# Varying an antibody against an ATP synthase delta/epsilon domain

The antibody Fv studied here covers a surface made mostly of beta strands, where hydrophobic and aromatic side chains lie alongside charged ones and a short loop. This surface belongs to an ATP synthase F1 complex delta/epsilon subunit N-terminal domain-containing protein from the Parcubacteria group.

Target sequence: MRLYIYKLDKTLYEGDADVVSLPAEDGEIAVLPHHAPIVTSLKKGTISVKNDSDKKVFSIESGFAEINQEQTILLVK

Starting antibody: VH: EVQLVQSGAEVKKPGSSVKVSCKASGYTYLLSLTHWVRQAPGQGLEWIGEITDVGAYTKYNQKFKDRATLTVDKSTSTAYMELSSLRSEDTAVYYCARVGLGPGKPPREVWGQGTLVTVSS VL: DIQMTQSPSSVSASVGDRVTITCKASQSIDDDLAWYQQKPGKSPKLLIMKTSGRQSGVPSRFSDSGSGTDFTLTISSLQPEDFATYFCQQKYSDPLTFGGGTKVEIK

Backbone model:
């Protein structure tokens, strides 16, 4: 899936991802390609991005996720 | 070429509400976020809250949480800030500021011209 | 809330002077700081984001330094159009708080 992670003042990630783990309000969720559409708030925690053999981790205070079948857009602080 | 145009000045009585509009033009970003900030006469800047262009994400300064409502109309590219239960201390210039985010572009922040809200009996 | 303490609150200076404005955060905000200029009767104008540098059209005499809690805006050679009030803002954590401002006045 196509993944975009933004802060208000910089870009943290733009690229493909195989799976993204998110600290959603109701608990950690894993986002895979072609995930059903969802919009959710993110709480303090860790975003984990896996793409092929690469893994990236981002610590966040809060955020927002807009997820659909083609892309995932994250705005974080 | 991105412009934010705010609604005109308003005079309000204590206990009433005000709704300020902020219309964006020339705007094409993957994600846009509108901030609302106020400045009382002779004072500094105070952040009220923020809303995305799709309206699903809203955050408020806790000070305003019970009185402020942020909304957006995506079809007209217009954001709104409503403040209820007005008091004389709410007399200020209210600004919108919009941050555009997208691939291959640095963030861009544009400010509206401001809307004076005067609360007096 | 993260408090942003600016100093000085005002400075009187002449054209050509070097002006330094400081901003201190009550806790680390990494590099998530912005500087604004506001002229009387106008909306604030974003000058610098620490993370991305000077905004388009901002003269090179404006520069910034610092990280974490202590940040500085420097005007290397003050020009007549630089007499204004300057604000810092942290973009790290809600509420996105501003410093109290620094008024740069003609001497």
């Amino acid at each position: 899936m196509r993944l975009y992670i933004y802060k208000l003042d910089k870009t943290l990630y733009e690229g493909d991802a195989d799976v993204v783990s998110l600290p959603a309000e109701d608990g950690e969720i894993a986002v895979l390609p072609h995930h059903a559409p969802i919009v959710t708030s993110l709480k303090k925690g860790t975003i984990s991005v896996k793409n092929d053999s690469d893994k990236k981790v981002f610590s966040i205070e809060s955020g927002f996720a807009e997820i659909n079948q083609e892309q995932t857009i994250l705005l974080v602080k | 070429e991105v412009q934010l145009v705010q609604s005109g000045a308003e005079v309000k009585k204590p206990g009433s509400s005000v709704k300020v509009s902020c219309k964006a033009s020339g705007y094409t970003y993957l994600l846009s976020l509108t901030h609302w900030v106020r400045q009382a006469p002779g004072q500094g800047l105070e952040w009220i809250g923020e809303i995305t262009d799709v309206g699903a994400y809203t955050k408020y300064n806790q000070k305003f949480k019970d009185r402020a409502t942020l909304t957006v109309d995506k079809s007209t590219s217009t954001a709104y800030m409503e403040l209820s239960s007005l008091r004389s201390e709410d007399t200020a210039v209210y600004y919108c500021a919009r941050v555009g985010l997208g691939p291959g572009k640095p963030p861009r922040e544009v400010w509206g011209q401001g809307t004076l809200v005067t609360v007096s009996s | 809330d993260i408090q942003m303490t600016q100093s000085p609150s005002s400075v009187s200076a002449s054209v050509g002077d070097r002006v330094t404005i400081t901003c201190k955060a009550s806790q680390s905000i990494d590099d998530d700081l912005a500087w604004y200029q506001q002229k009387p009767g106008k909306s604030p104008k974003l000058l610098i984001m620490k993370t991305s540098g000077r905004q388009s059209g901002v003269p090179s005499r404006f520069s910034d330094s610092g990280s974490g809690t202590d940040f500085t805006l420097t005007i290397s050679s003050l020009q007549p159009e630089d007499f204004a009030t300057y604000f810092c803002q942290q973009k790290y954590s809600d509420p996105l708080t501003f410093g109290g401002g620094t008024k740069v006045e003609i001497k």

All structures and binding effects described here are computed, and none is measured. Numbering runs sequentially along each chain, and antibody residues are marked heavy or light. Each mutant makes one swap in the template, meaning the best design so far.

## 1. Light T51S

Light T51, in CDR-L2, hydrogen bonds to the side chain and backbone of target D9 and rests against target D9 and K10. With serine, the mutant comes out ahead in the prediction and becomes the template.

Serine keeps the hydrogen bonds and the K10 contact but no longer presses on D9, while light Y92 gains contact with target E61. Threonine's extra methyl group may crowd the target loop.

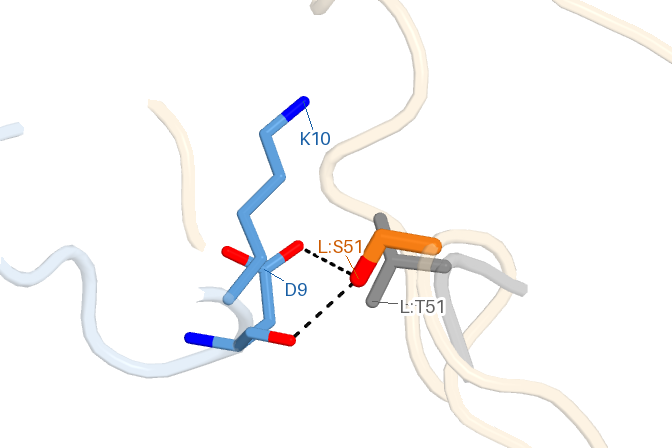
Light T51S, with the old side chain in gray, the new one in orange, and target D9 and K10 in blue. Each close-up shows one of several predicted models, with close polar atoms joined by dashes; the text goes by what most predictions agree on, which may be fewer bonds.

## 2. Light L96R

Light L96, in CDR-L3, grazes target L8 and K77. Arginine is predicted to be deleterious, so leucine stays.

The arginine only brushes L8. Salt bridges from heavy E50 to target K77 and from light D32 to target K7 disappear, and L8 trades contact with heavy H35 for heavy L101. A long, positive side chain near K77 probably disturbs the surrounding charge pairs.

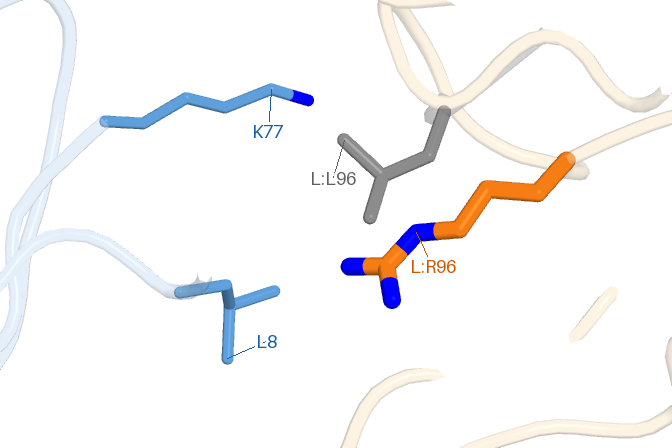
Light L96R beside target L8 and K77.

## 3. Heavy A56S

In CDR-H2, heavy A56 lies against target F64. The serine mutant is a better predicted binder, and the swap is carried forward.

Serine touches target V39 instead, and heavy L33 loses contact with target L8. A small polar group may suit this spot, although the contacts offer no clear reason for the gain.

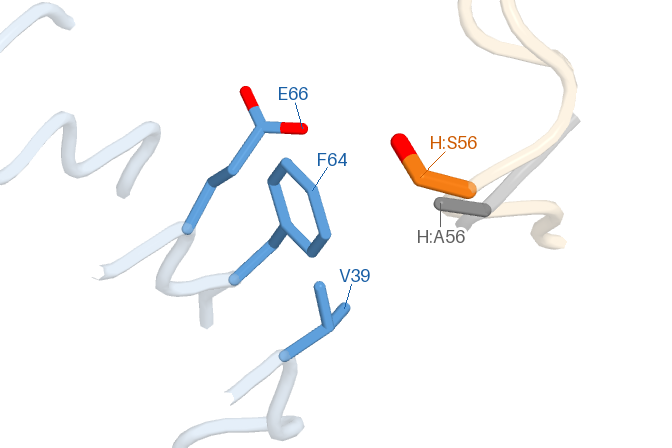
Heavy A56S with target V39, F64 and E66.

## 4. Heavy S56I

Heavy S56, now next to target V39, is swapped for the larger, hydrophobic isoleucine. This mutant falls behind in the prediction, and serine remains.

Isoleucine still meets V39. Contacts appear elsewhere, including a salt bridge from light D32 to target K10, but light Y92 stops leaning on target E61. The branched side chain may shift how the antibody sits, at a cost the added contacts do not repay.

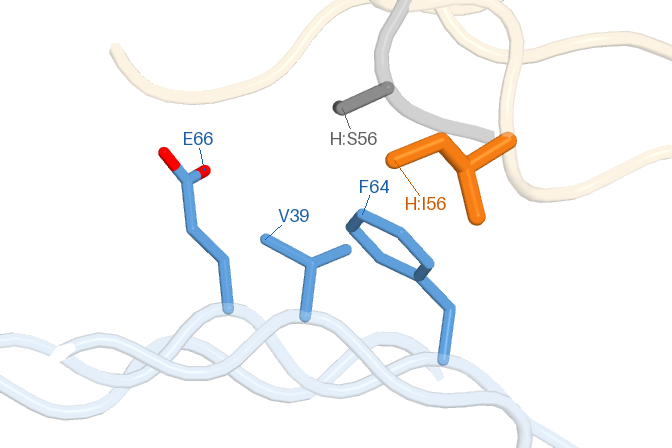
Heavy S56I with target V39, F64 and E66.

## 5. Heavy L31M

Heavy L31, in CDR-H1, nestles against the hydrophobic target residues I73 and L75. Methionine makes a far poorer predicted binder and is set aside.

It keeps those partners and also reaches target F64, so the contacts do not explain the drop. Perhaps leucine's branched shape fits better, or the more flexible methionine costs more to hold in place.

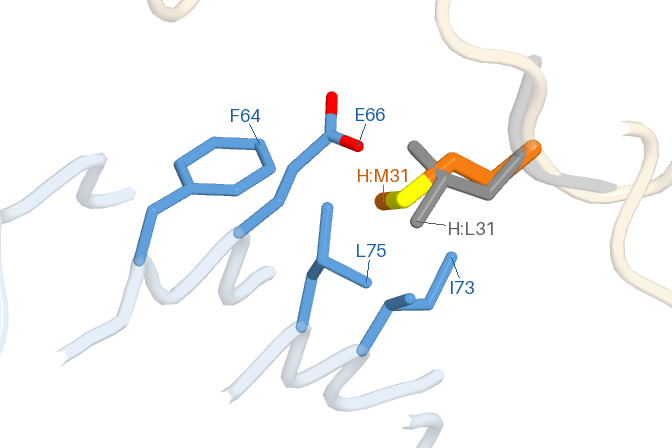
Heavy L31M among target F64, E66, I73 and L75.

## 6. Light M49Y

Light M49 is a framework residue that touches target D9. Tyrosine is predicted to be strongly deleterious, leaving the template unchanged.

The ring still contacts D9. Light D31 escapes the like charge of D9 but loses its salt bridge to target K10, and heavy L31 parts from target I73. These scattered changes suggest that the bulky ring displaces the target.

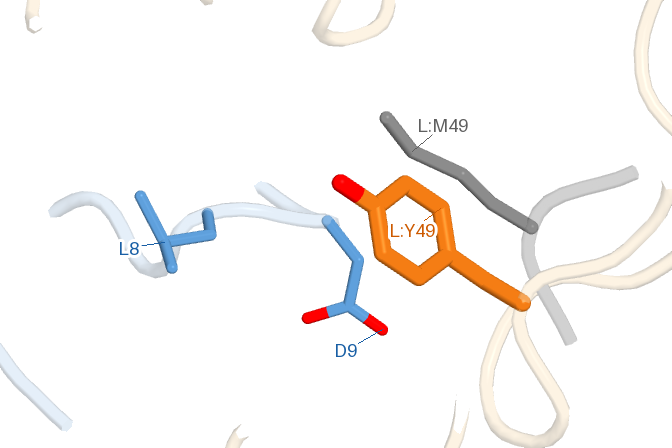
Light M49Y near target L8 and D9.

## 7. Light D32R

Light D32, in CDR-L1, forms a salt bridge with target K7 but also touches the like-charged target D9. Reversing its charge with arginine is predicted to be neutral, and aspartate stays.

Arginine contacts both residues, pairing with D9 while placing its positive charge near K7. Attraction and repulsion change partners, plausibly leaving the balance much the same.

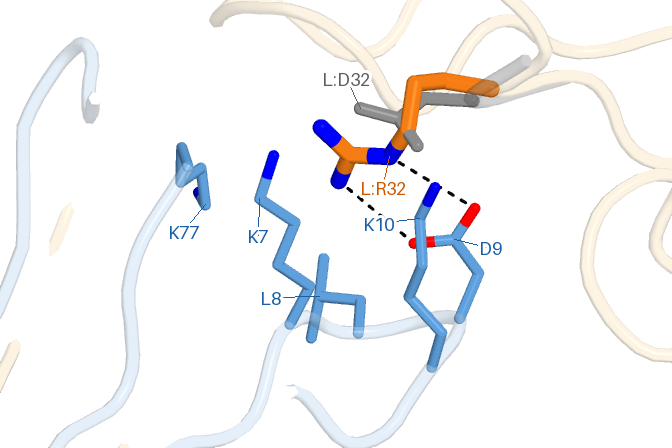
Light D32R with target K7, L8, D9, K10 and K77.

## 8. Heavy V54H

Heavy V54, in CDR-H2, scarcely reaches target E66. The histidine mutant comes out about level in the prediction and is not kept.

Histidine makes similarly faint contact with E66, while heavy L33 regains target L8. The ring seems to find no useful partner for its polar groups.

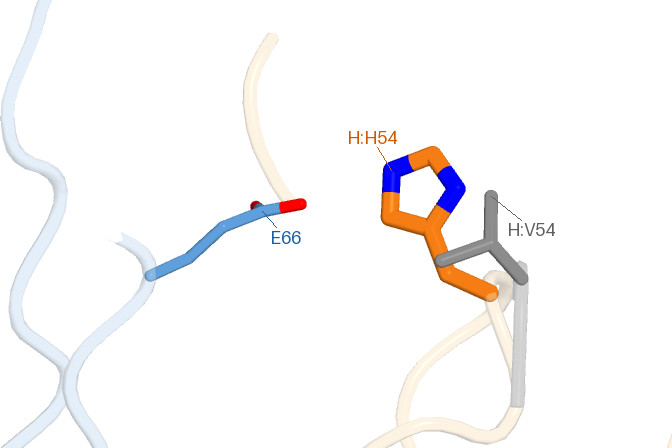
Heavy V54H beside target E66.

## 9. Heavy G102S

In CDR-H3, heavy G102 makes glancing contact with target Y6 and E14. Serine leaves predicted binding essentially unchanged, so the template keeps glycine.

Serine engages these residues no more closely, though light S93 now touches target E61. There appears to be room for a small side chain but little for it to do.

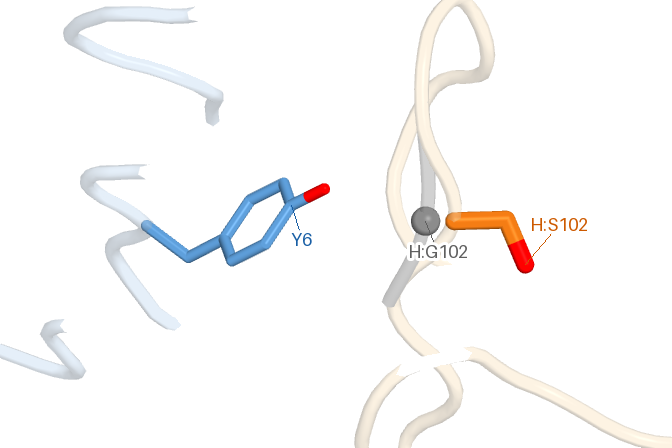
Heavy G102S near target Y6.

## 10. Heavy P107L

Heavy P107, also in CDR-H3, sits against the target loop residues L8 and D9. Leucine puts the mutant far behind in the prediction, and proline is retained.

Leucine holds on to D9 but loses L8, while heavy Y57 gains contact with target G63. Proline's compact ring probably both fits the target loop and restrains the shape of CDR-H3.

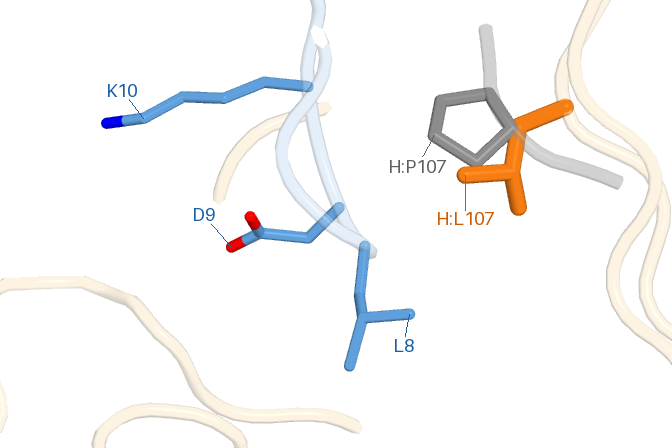
Heavy P107L with target L8, D9 and K10.

## 11. Light S51T

Light S51 hydrogen bonds to target D9 and touches target K10. Restoring the starting threonine gives a much poorer predicted binder, so serine stays.

Threonine preserves the hydrogen bonds and presses on D9 again. Light D31 moves away from D9 and loses its salt bridge to K10. As the first mutant suggests, the methyl group may keep the target loop from settling comfortably.

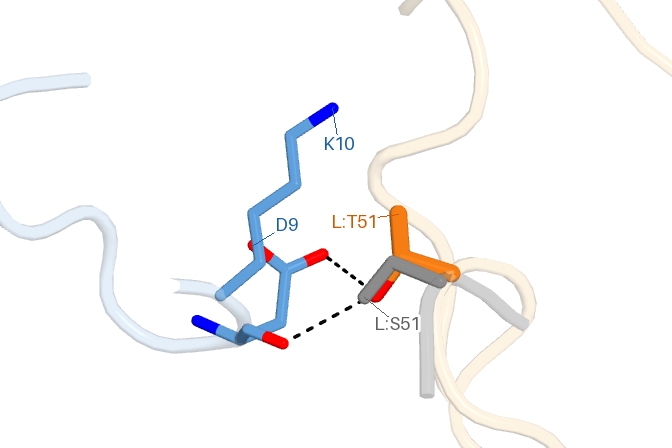
Light S51T beside target D9 and K10.

## 12. Light D32Y

Light D32, paired with target K7 and touching target D9, is swapped for tyrosine. The predicted effect is strongly deleterious, and the swap is dropped.

Tyrosine replaces the salt bridge with a hydrogen bond and lies against target K7, D9 and K10. Since arginine is tolerated, losing the negative charge is unlikely to be the whole cause. A broad, rigid ring may fit poorly among these charged residues.

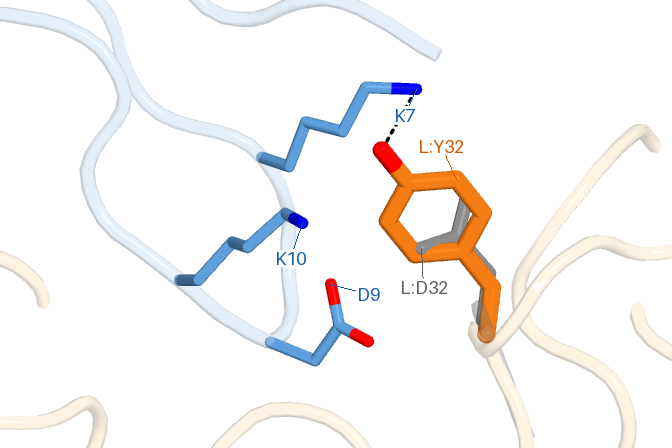
Light D32Y with target K7, D9 and K10.

## 13. Heavy V54S

Heavy V54, with its marginal contact to target E66, now becomes serine. The swap is predicted to be beneficial and joins the template.

Serine also just skims E66, so the contacts do not account for the gain. One possibility is that a small polar residue suits this fringe position better than hydrophobic valine or larger histidine.

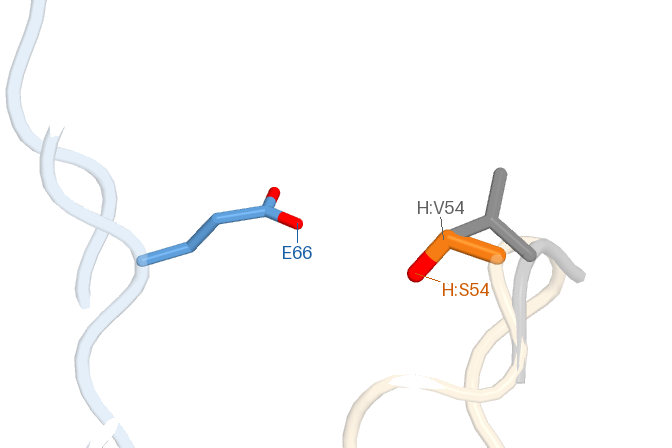
Heavy V54S beside target E66.

## 14. Heavy P103M

Heavy P103, in CDR-H3, rests on target Y4. The methionine mutant is about as good a predicted binder, and proline stays.

Methionine gives up Y4 and only brushes target Y6, while heavy L101 picks up target L8. Either the Y4 contact contributes little or other adjustments offset its loss.

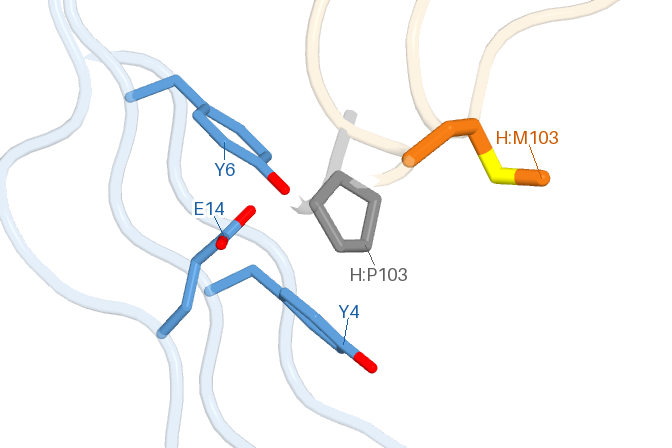
Heavy P103M with target Y4, Y6 and E14.

## 15. Heavy P103L

The same heavy P103, against target Y4, is swapped for leucine. The prediction shows no clear difference, so the template stands.

Leucine likewise leaves Y4 and grazes target Y6, this time with no new contact elsewhere. That favors the view that this proline's contact with Y4 is dispensable.

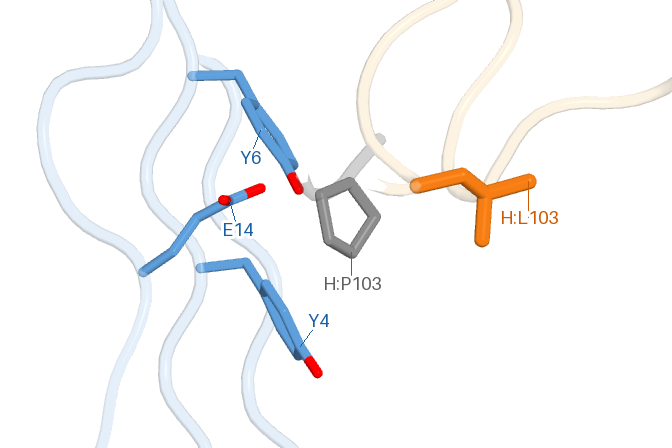
Heavy P103L with target Y4, Y6 and E14.

## 16. Light D32Q

Light D32 still pairs with target K7 near the negative target D9. Uncharged glutamine is predicted to be neutral in effect and is not adopted.

It touches and hydrogen bonds to both residues, while light S51 loses contact with target K10 and light L96 with target K77. The new hydrogen bonds and relief from repulsion may roughly repay the lost salt bridge and packing.

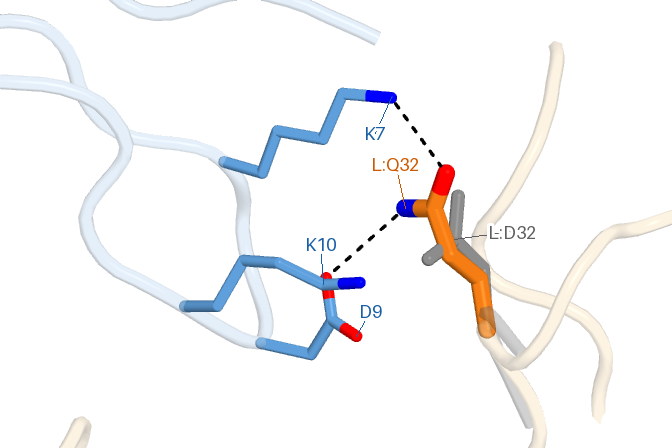
Light D32Q near target K7, D9 and K10.

## 17. Light S51G

Light S51 hydrogen bonds to the side chain and backbone of target D9 and leans on target K10. With glycine, the mutant roughly ties in the prediction, and serine remains.

Glycine hardly touches either residue, but neighboring light S52 forms hydrogen bonds to the D9 backbone. That substitute grip probably compensates for the missing hydroxyl group.

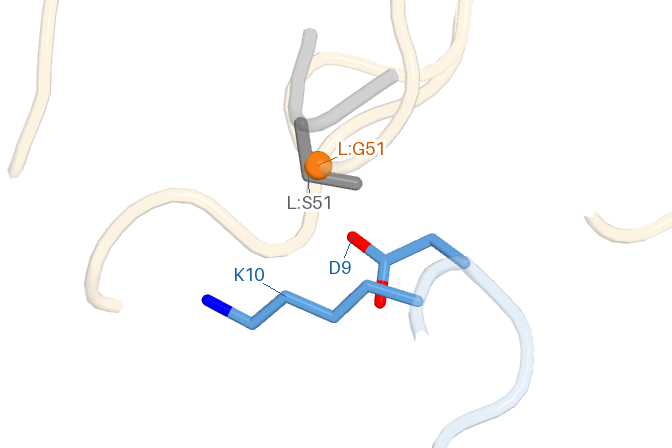
Light S51G beside target D9 and K10.

## What the predictions favor

The best design is mutant 13, which carries light T51S, heavy A56S and heavy V54S. It comes out far ahead of the starting antibody in the prediction, and its interface is modelled with confidence.

Final antibody: VH: EVQLVQSGAEVKKPGSSVKVSCKASGYTYLLSLTHWVRQAPGQGLEWIGEITDSGSYTKYNQKFKDRATLTVDKSTSTAYMELSSLRSEDTAVYYCARVGLGPGKPPREVWGQGTLVTVSS VL: DIQMTQSPSSVSASVGDRVTITCKASQSIDDDLAWYQQKPGKSPKLLIMKSSGRQSGVPSRFSDSGSGTDFTLTISSLQPEDFATYFCQQKYSDPLTFGGGTKVEIK

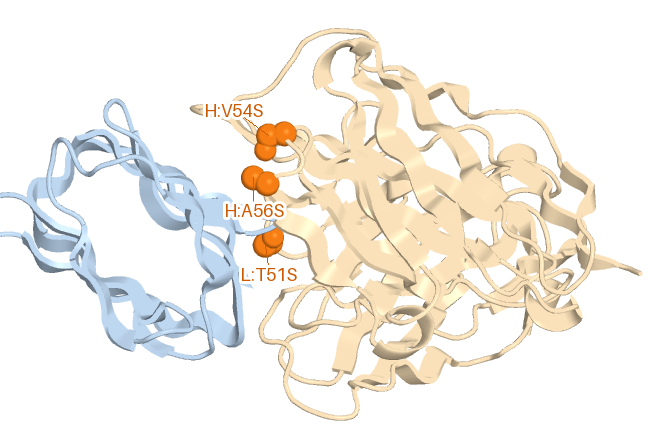
The final complex, with the target in pale blue, the antibody in pale orange, and side chains that differ from the start as orange spheres.

The heavy chain covers the hydrophobic part of the site. Heavy L30, L31 and L33 together contact target Y4, Y6, L8, F64, I73 and L75, with heavy T52 and Y57 also meeting F64. The predictions strongly favor leucine over methionine at heavy 31 and proline over leucine at heavy 107. Small, polar serine does best among the residues tried at heavy 54 and 56, while heavy 102 and 103 tolerate the tested swaps.

The target's charged residues meet mostly polar partners. Target K7 pairs with light D32, target K10 with light D31, and target K77 with heavy E50 and light D94. Beside target D9, the predictions favor serine or glycine at light 51, and accept aspartate, arginine or glutamine at light 32.

The swaps to avoid mostly add branching or bulk: threonine at light 51, tyrosine at light 32 or 49, isoleucine at heavy 56, and arginine at light 96. On this surface, predicted binding appears to depend more on how well a side chain fits than on how many residues it touches.